# Reading the interface of a minibinder for a bacterial SH3 protein

The target, a bacterial SH3 domain-containing protein (possibly one domain of it): VLGDSPQAAKKAIQEKARTAAGSPLLLVEYRYVTAKVLIVRQNPKALSPELGRLSFGKAVKLLKKENDFALVLWTDSESGAEIQGWVFARHLGKFN

The starting design, a 64-residue minibinder with three helices: MKLSKEEYEFYRKEFIKDFEKALKKKGKDLSPKERKEAIKNAEEFFDNGVKKLGAAFVFAINFN

Folding the sequences together gives this model.
């Protein structure tokens, strides 16, 4: 029959789609901001110069963790530039 | 594979519903304006994810 209907994909295909698509690896790398304001810093130190701020719900790519800090990457929506910097790791949530 | 309009709307609503649970637990101190922005951020991530990865994005966020 159609095989790939939306309802079938939700139930019957989901395990196969996860394995075949490789998508889990891409989302494992992503987090979202869980603080009202998350300060992005130049170095993984609490007093390091501020590079910018992220609001709750903003998605970032997790590149590396070092102690209490995480190096994250995101695309600035206005300029299109990829920006990276250090944030407090406890304010990053996993998608699930 | 591509999502129909109905599938897109269904999974988008489910994603935002789950995000709202997290927002309720972790964003209690946000103003109404800040809550709107948080939801907008989540919507943008979902929409951009589907643009880049199609249905694979939806499966990854719902079935990973």
């Amino acid at each position: 029959v159609l095989g790939d209907s939306p309802q079938a994909a939700k139930k019957a295909i989901q395990e196969k789609a996860r394995t075949a698509a490789g998508s889990p690896l891409l989302l494992v790398e992503y987090r979202y901001v869980t603080a009202k304001v998350l300060i992005v810093r130049q170095n993984p130190k609490a007093l390091s110069p501020e590079l910018g701020r992220l609001s709750f719900g903003k998605a970032v790519k997790l590149l590396k963790k070092e102690n209490d800090f995480a190096l994250v990457l995101w695309t600035d929506s206005e300029s299109g530039a990829e920006i990276q910097g250090w944030v407090f790791a406890r304010h990053l949530g996993k998608f699930n | 594979m591509k999502l129909s309009k109905e599938e897109y709307e269904f999974y988008r609503k489910e994603f935002i519903k789950d995000f709202e649970k997290a927002l309720k637990k972790k964003g209690k101190d946000l103003s109404p304006k800040e809550r709107k922005e948080a939801i907008k951020n989540a919507e943008e991530f979902f929409d951009n994810g589907v643009k880049k990865l199609g249905a694979a994005f939806v499966f990854a966020i719902n079935f990973n």

The site includes an aromatic patch around target Y32 and F56, another around Y30 and F95, and a helical stretch running from K10 to L27. The binder's first two helices cover the aromatic patches, while its third meets the helical stretch. Every structure and binding outcome here is computed, and none is measured.

Mutations always refer to the binder. Each mutant is built from, and compared with, the best design so far, called the incumbent.

## Around target F56 and F95

What happens with E7R, K26L, D29Y and A38D?

Prediction: This set is expected to impair binding severely, and no reliable complex emerges. In the incumbent, K26 in helix 1 lies against target T34 and F56, and A38 in helix 2 also meets F56. Aspartate may put a charge against that ring, although any of the mutations could contribute.

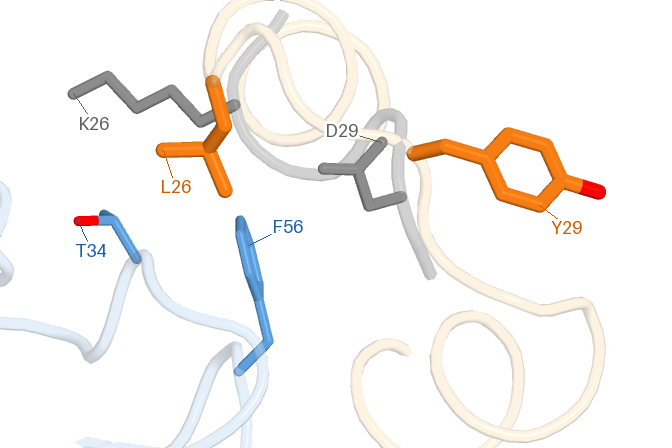
K26L and D29Y near target T34 and F56, with old side chains gray, new ones orange and target residues blue. In every panel, a dashed line is a polar contact in that particular model; a bond that most other predictions lack is treated as absent in the text.

How does the pair A38V and F63L fare?

Prediction: Predicted affinity is far lower, with the binder's placement uncertain. Valine adds branching where A38 meets target F56, and leucine removes the helix 3 ring that rests on target K10 and Q14. Both remain hydrophobic, so shape may be the problem.

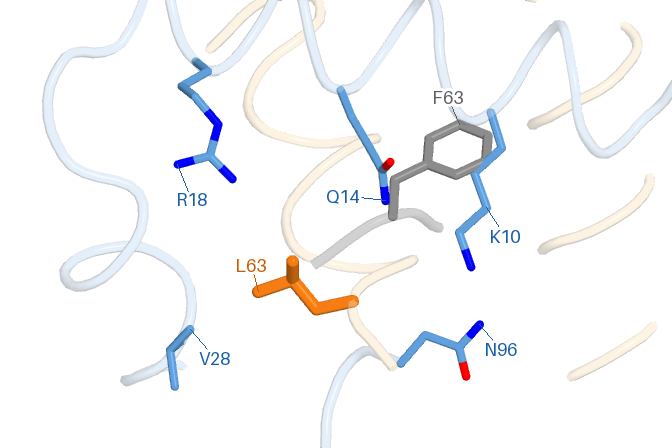
F63L with target K10, Q14, R18, V28 and N96.

What about E7S, E37D, A42S and F45Y?

Prediction: The mutant is predicted to be strongly deleterious and has no dependable binding mode. E37D shortens a side chain that hydrogen-bonds to target S55. F45Y adds a hydroxyl to the helix 2 ring lodged among target Y30, A59 and F95, where a polar group may lack a partner.

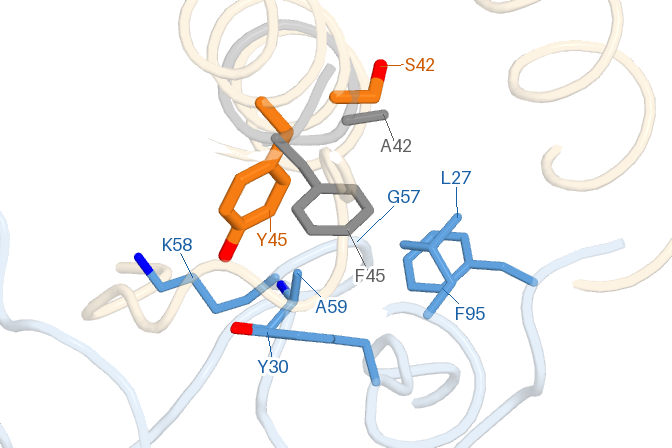
F45Y and A42S with target Y30, G57, A59 and F95.

What do S4K, F15Y, F19Y and K26E do?

Prediction: Modelled affinity drops sharply, and the complex cannot be placed with confidence. In the incumbent's first helix, F15 touches target F95, while F19 sits against target Y32, F56 and G57. Burying new hydroxyls could be costly, as could reversing the charge at binder position 26.

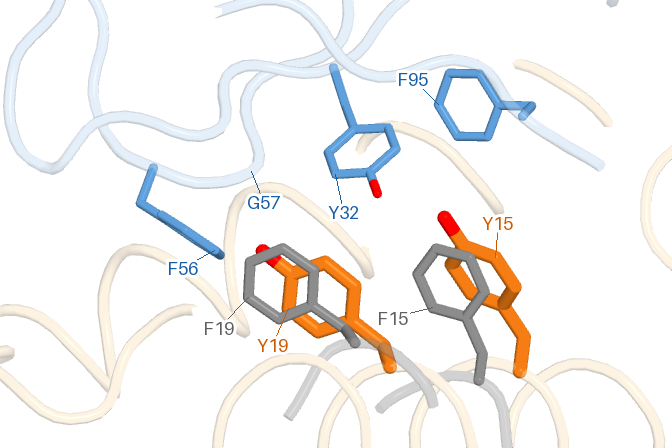
F19Y and F15Y with target Y32, F56, G57 and F95.

## The chain ends and helix 2

What follows from M1L with E34D?

Prediction: The pair is predicted to be neutral, so the incumbent stays. The shorter D34 preserves the salt bridge from helix 2 to target K36, suggesting that either acid can serve. L1 picks up target K16 and T19, and binder E7 pairs with that K16, but binder F57 and A60 leave target L27.

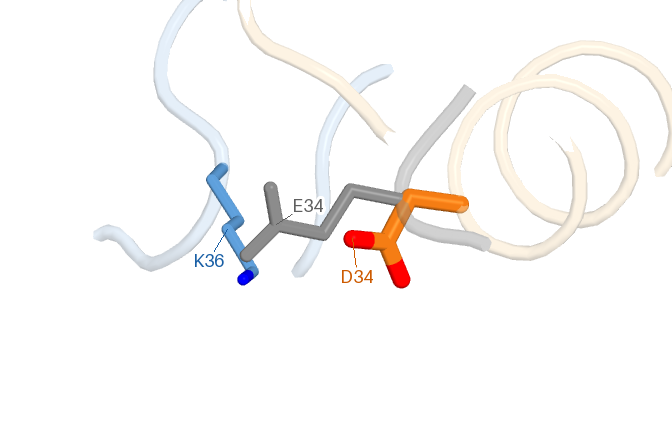
E34D beside target K36.

How do E7A, L23I, F45H and I61A compare?

Prediction: Predicted affinity is lower. H45 keeps the phenylalanine's neighbours, target Y30, A59 and F95, but brings a more polar ring. I23 only grazes target F56, A61 no longer reaches target L27, and binder F63 loses target K10 and Q14. Thinner hydrophobic contact plausibly outweighs a new hydrogen bond from binder E44 to target S77.

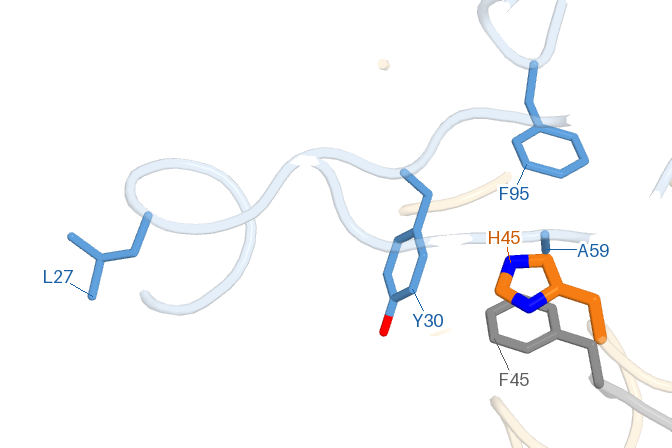
F45H among target L27, Y30, A59 and F95.

What is the effect of N41Y and I61H?

Prediction: They are predicted to impair binding. In helix 2, Y41 still touches target G57 and K58, but gives up the asparagine's hydrogen bonds to target S55 and the F56 backbone. In helix 3, H61 trades target L27 for F95, and binder F63 again loses its contacts. The two mutations' effects cannot be separated.

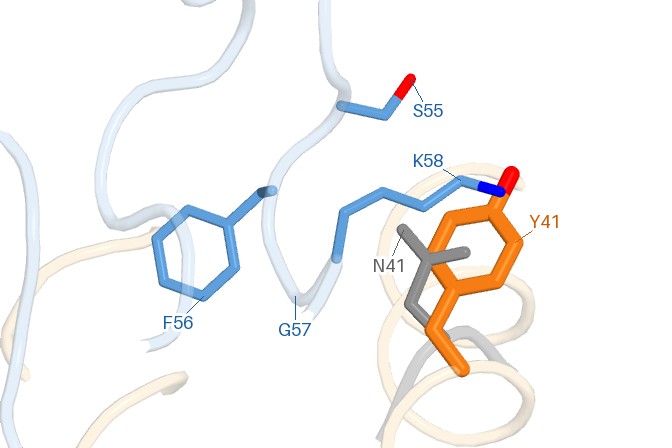
N41Y with target S55, F56, G57 and K58.

And F10D with N64E?

Prediction: Predicted affinity is about the same, and the incumbent is retained. Position 10 in helix 1 has no lasting target contact as either residue. The binder's last residue merely shifts from brushing target P24 and V28 to brushing N96. Such peripheral positions may readily accept an acid in this pose.

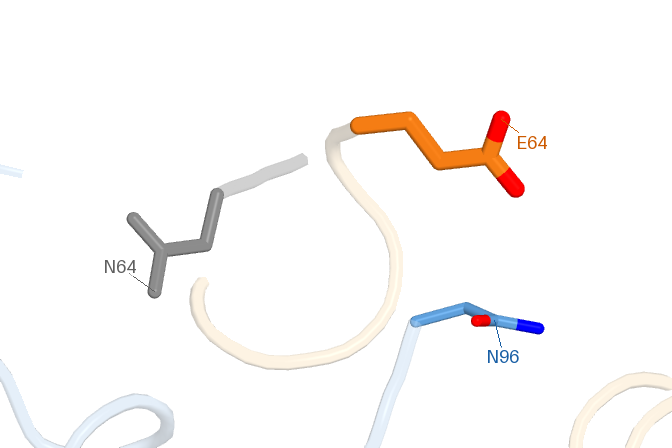
N64E near target N96.

## The flanking helices and the loop after helix 1

What comes of S4F, F15D, F45L and F59Y?

Prediction: A large loss of affinity is predicted, with no trustworthy pose. F15D puts a charge where a ring meets target F95, and F45L removes another ring touching that residue, so this patch may suffer twice. F59Y alters the helix 3 contact with target A17, but its own effect is unknown.

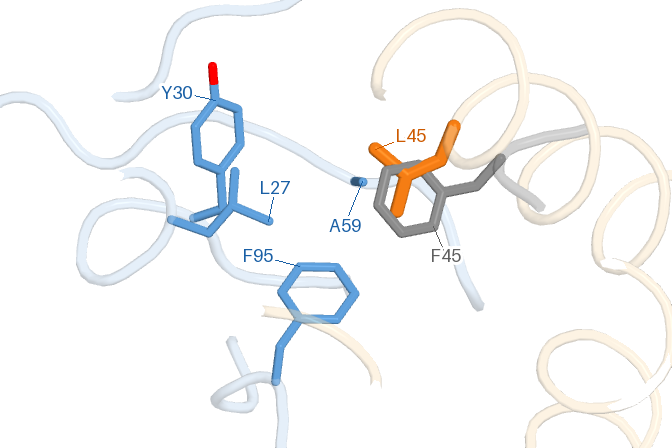
F45L with target L27, Y30, A59 and F95.

How does E20K with K26D turn out?

Prediction: The pair is predicted to impair binding greatly. Position 20 stays clear of the target, while D26 keeps target F56 but loses T34. The binder shifts and gains contacts elsewhere, but its F19, E34 and A38 lose their contacts with target Y32, K36 and F56, respectively. Lysine's long, partly hydrocarbon side chain and positive charge may suit this edge better than a short acid.

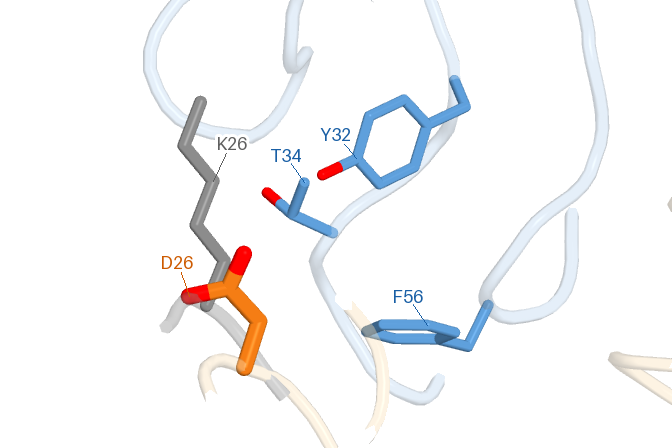
K26D with target Y32, T34 and F56.

What do E6K and I61V bring?

Prediction: They are predicted to improve binding, and this mutant becomes the incumbent. K6 in helix 1, like the glutamate before it, makes no lasting contact. The smaller V61 still touches target L27, while binder F15 loses its hold on target F95 and binder F63 leaves target K10 and Q14. These contacts do not explain the gain.

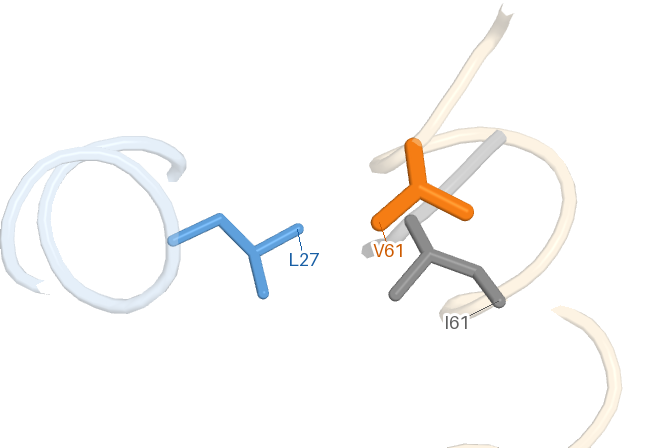
I61V beside target L27.

## Helix 2 and its neighbours

What about L30I, A38L, E44K and K52A?

Prediction: These are predicted to be highly deleterious, leaving the binder without a settled position. The incumbent's loop residue L30 nestles against target K36 and F56, whereas E44 and K52 contribute little contact. Isoleucine reshapes that loop contact, and leucine at 38 may crowd target F56. Every replacement of A38 so far is larger, suggesting limited room.

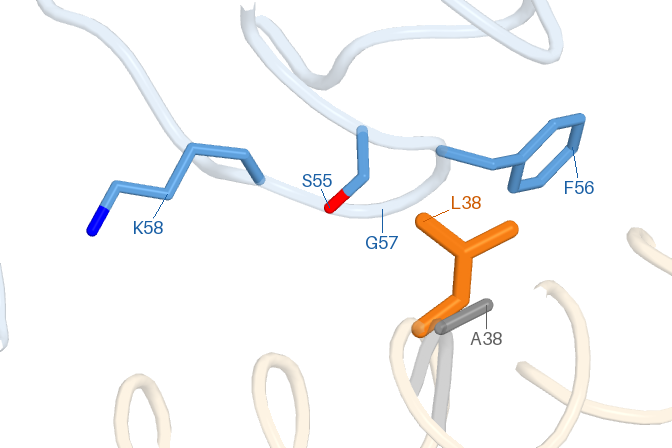
A38L with target S55, F56, G57 and K58.

How does E34I with F45V fare?

Prediction: Computed affinity is much lower, and the arrangement of the complex is uncertain. Isoleucine cannot form the salt bridge to target K36, and valine offers far less surface to target Y30, A59 and F95. Both residues also branch close to the backbone, which may destabilize helix 2.

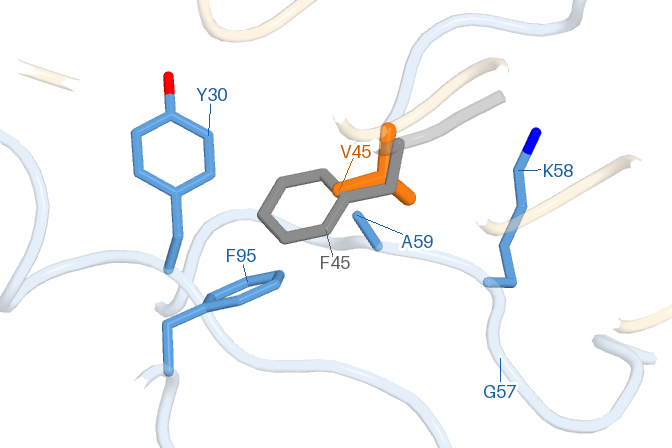
F45V with target Y30, G57, A59 and F95.

What happens with Y11F, F15L, A42Q and F59Y?

Prediction: The combination is predicted to be beneficial and takes over as incumbent, in a shifted pose. F11 meets target A9, K10 and I13, where tyrosine had no lasting contact. L15 firms up a faint contact with target F95. Q42 also reaches F95 and hydrogen-bonds to the target's G57 backbone, which alanine's side chain cannot do. Y59 moves from target I13 to Q14, A17 and L26.

Binder K2 and E7 gain polar links to target K16, while binder N41 loses its hydrogen bonds. Broader coverage of the target's helical stretch may explain the gain, but no mutation earns sole credit: F59Y also appears in an earlier mutant with much lower predicted affinity.

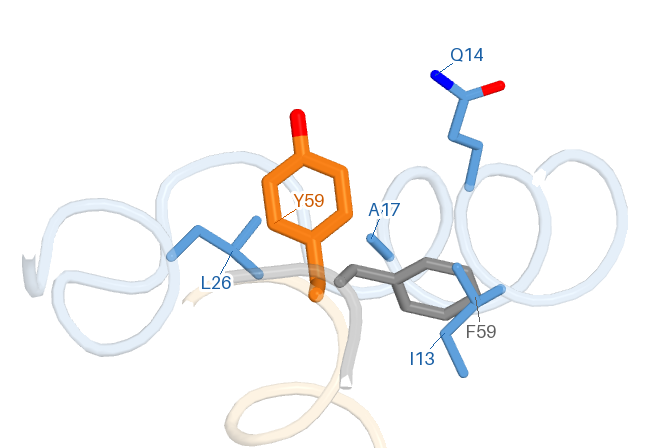
F59Y with target I13, Q14, A17 and L26.

## Helix 3 and the aromatic patches

What is the result of F19I, F45L, A60F and N64D?

Prediction: Predicted affinity falls steeply. I19 keeps target Y32 and F56 but loses G57, and L45 retains the same neighbours without a ring. The bulky F60 trades target V28 for A21 and L27 while keeping Y30. In this incumbent, N64 hydrogen-bonds to the backbone of target L26 and V28 and also contacts E29 and R31; D64 loses all of this. Aspartate lacks the amide's hydrogen-bond donor and may be repelled by target E29, so a once peripheral position may now matter.

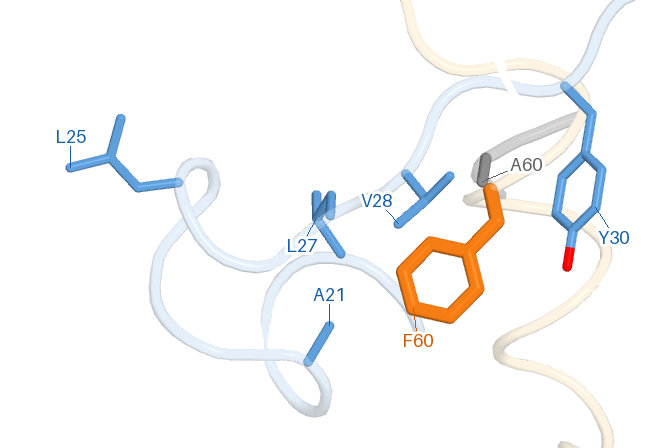
A60F with target A21, L25, L27, V28 and Y30.

What do A22I, E34R, F45H and V58T do?

Prediction: They are predicted to impair binding heavily, and no convincing complex forms. I22 adds bulk where alanine meets target Y32, and R34 replaces the acidic partner of target K36 with a like charge. H45 and T58 bring polarity to hydrophobic contacts, the latter with target I13. Any of these could be responsible.

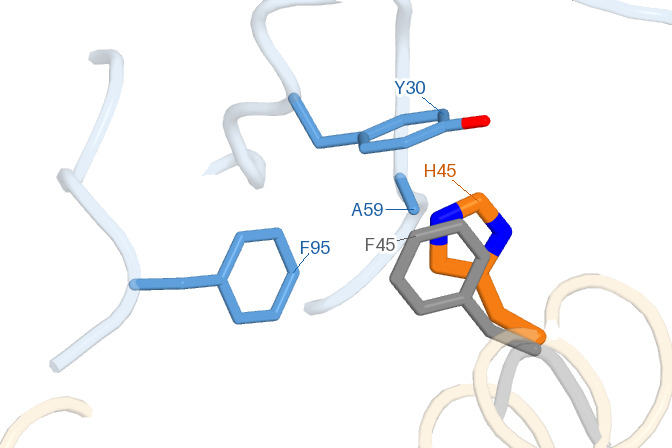
F45H with target Y30, A59 and F95.

## The whole interface

The best design carries E6K, Y11F, F15L, A42Q, F59Y and I61V. Its interface is modelled with confidence, and its predicted binding is far better than that of the starting design.

Its sequence: MKLSKKEYEFFRKELIKDFEKALKKKGKDLSPKERKEAIKNQEEFFDNGVKKLGAAFVYAVNFN

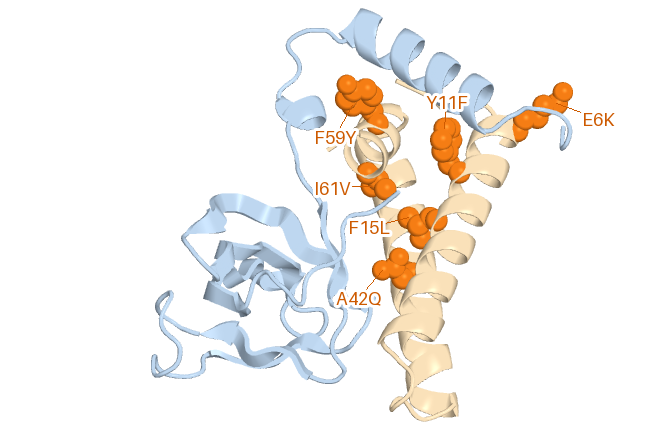
The final complex, with the target pale blue, the binder pale orange and side chains that differ from the start as orange spheres.

What does this target want from a binder?

The predictions favor hydrophobic cover for both aromatic patches, though mutations always come in groups and individual preferences remain inferences. Around target Y32 and F56, that means binder F19, L23 and L30, small alanines at 22 and 38, and lysine at 26. Against target Y30 and F95, it means F45, supported by L15 and V61. Every mutant replacing F45 has lower predicted affinity, even when the replacement keeps the same neighbours.

Along the target's helical stretch, the favored design spreads binder F11, V58, Y59 and F63 over the region around I13 and Q14. Polar groups have specific partners: an acid at binder 34 for target K36, E7 for target K16, and the amides of Q42 and N64 for the target backbone.

The predictions argue against enlarging binder A38, replacing F19 or F45, putting an acid at 26, removing the acid at 34, or adding polar groups to hydrophobic contacts without a partner to satisfy them.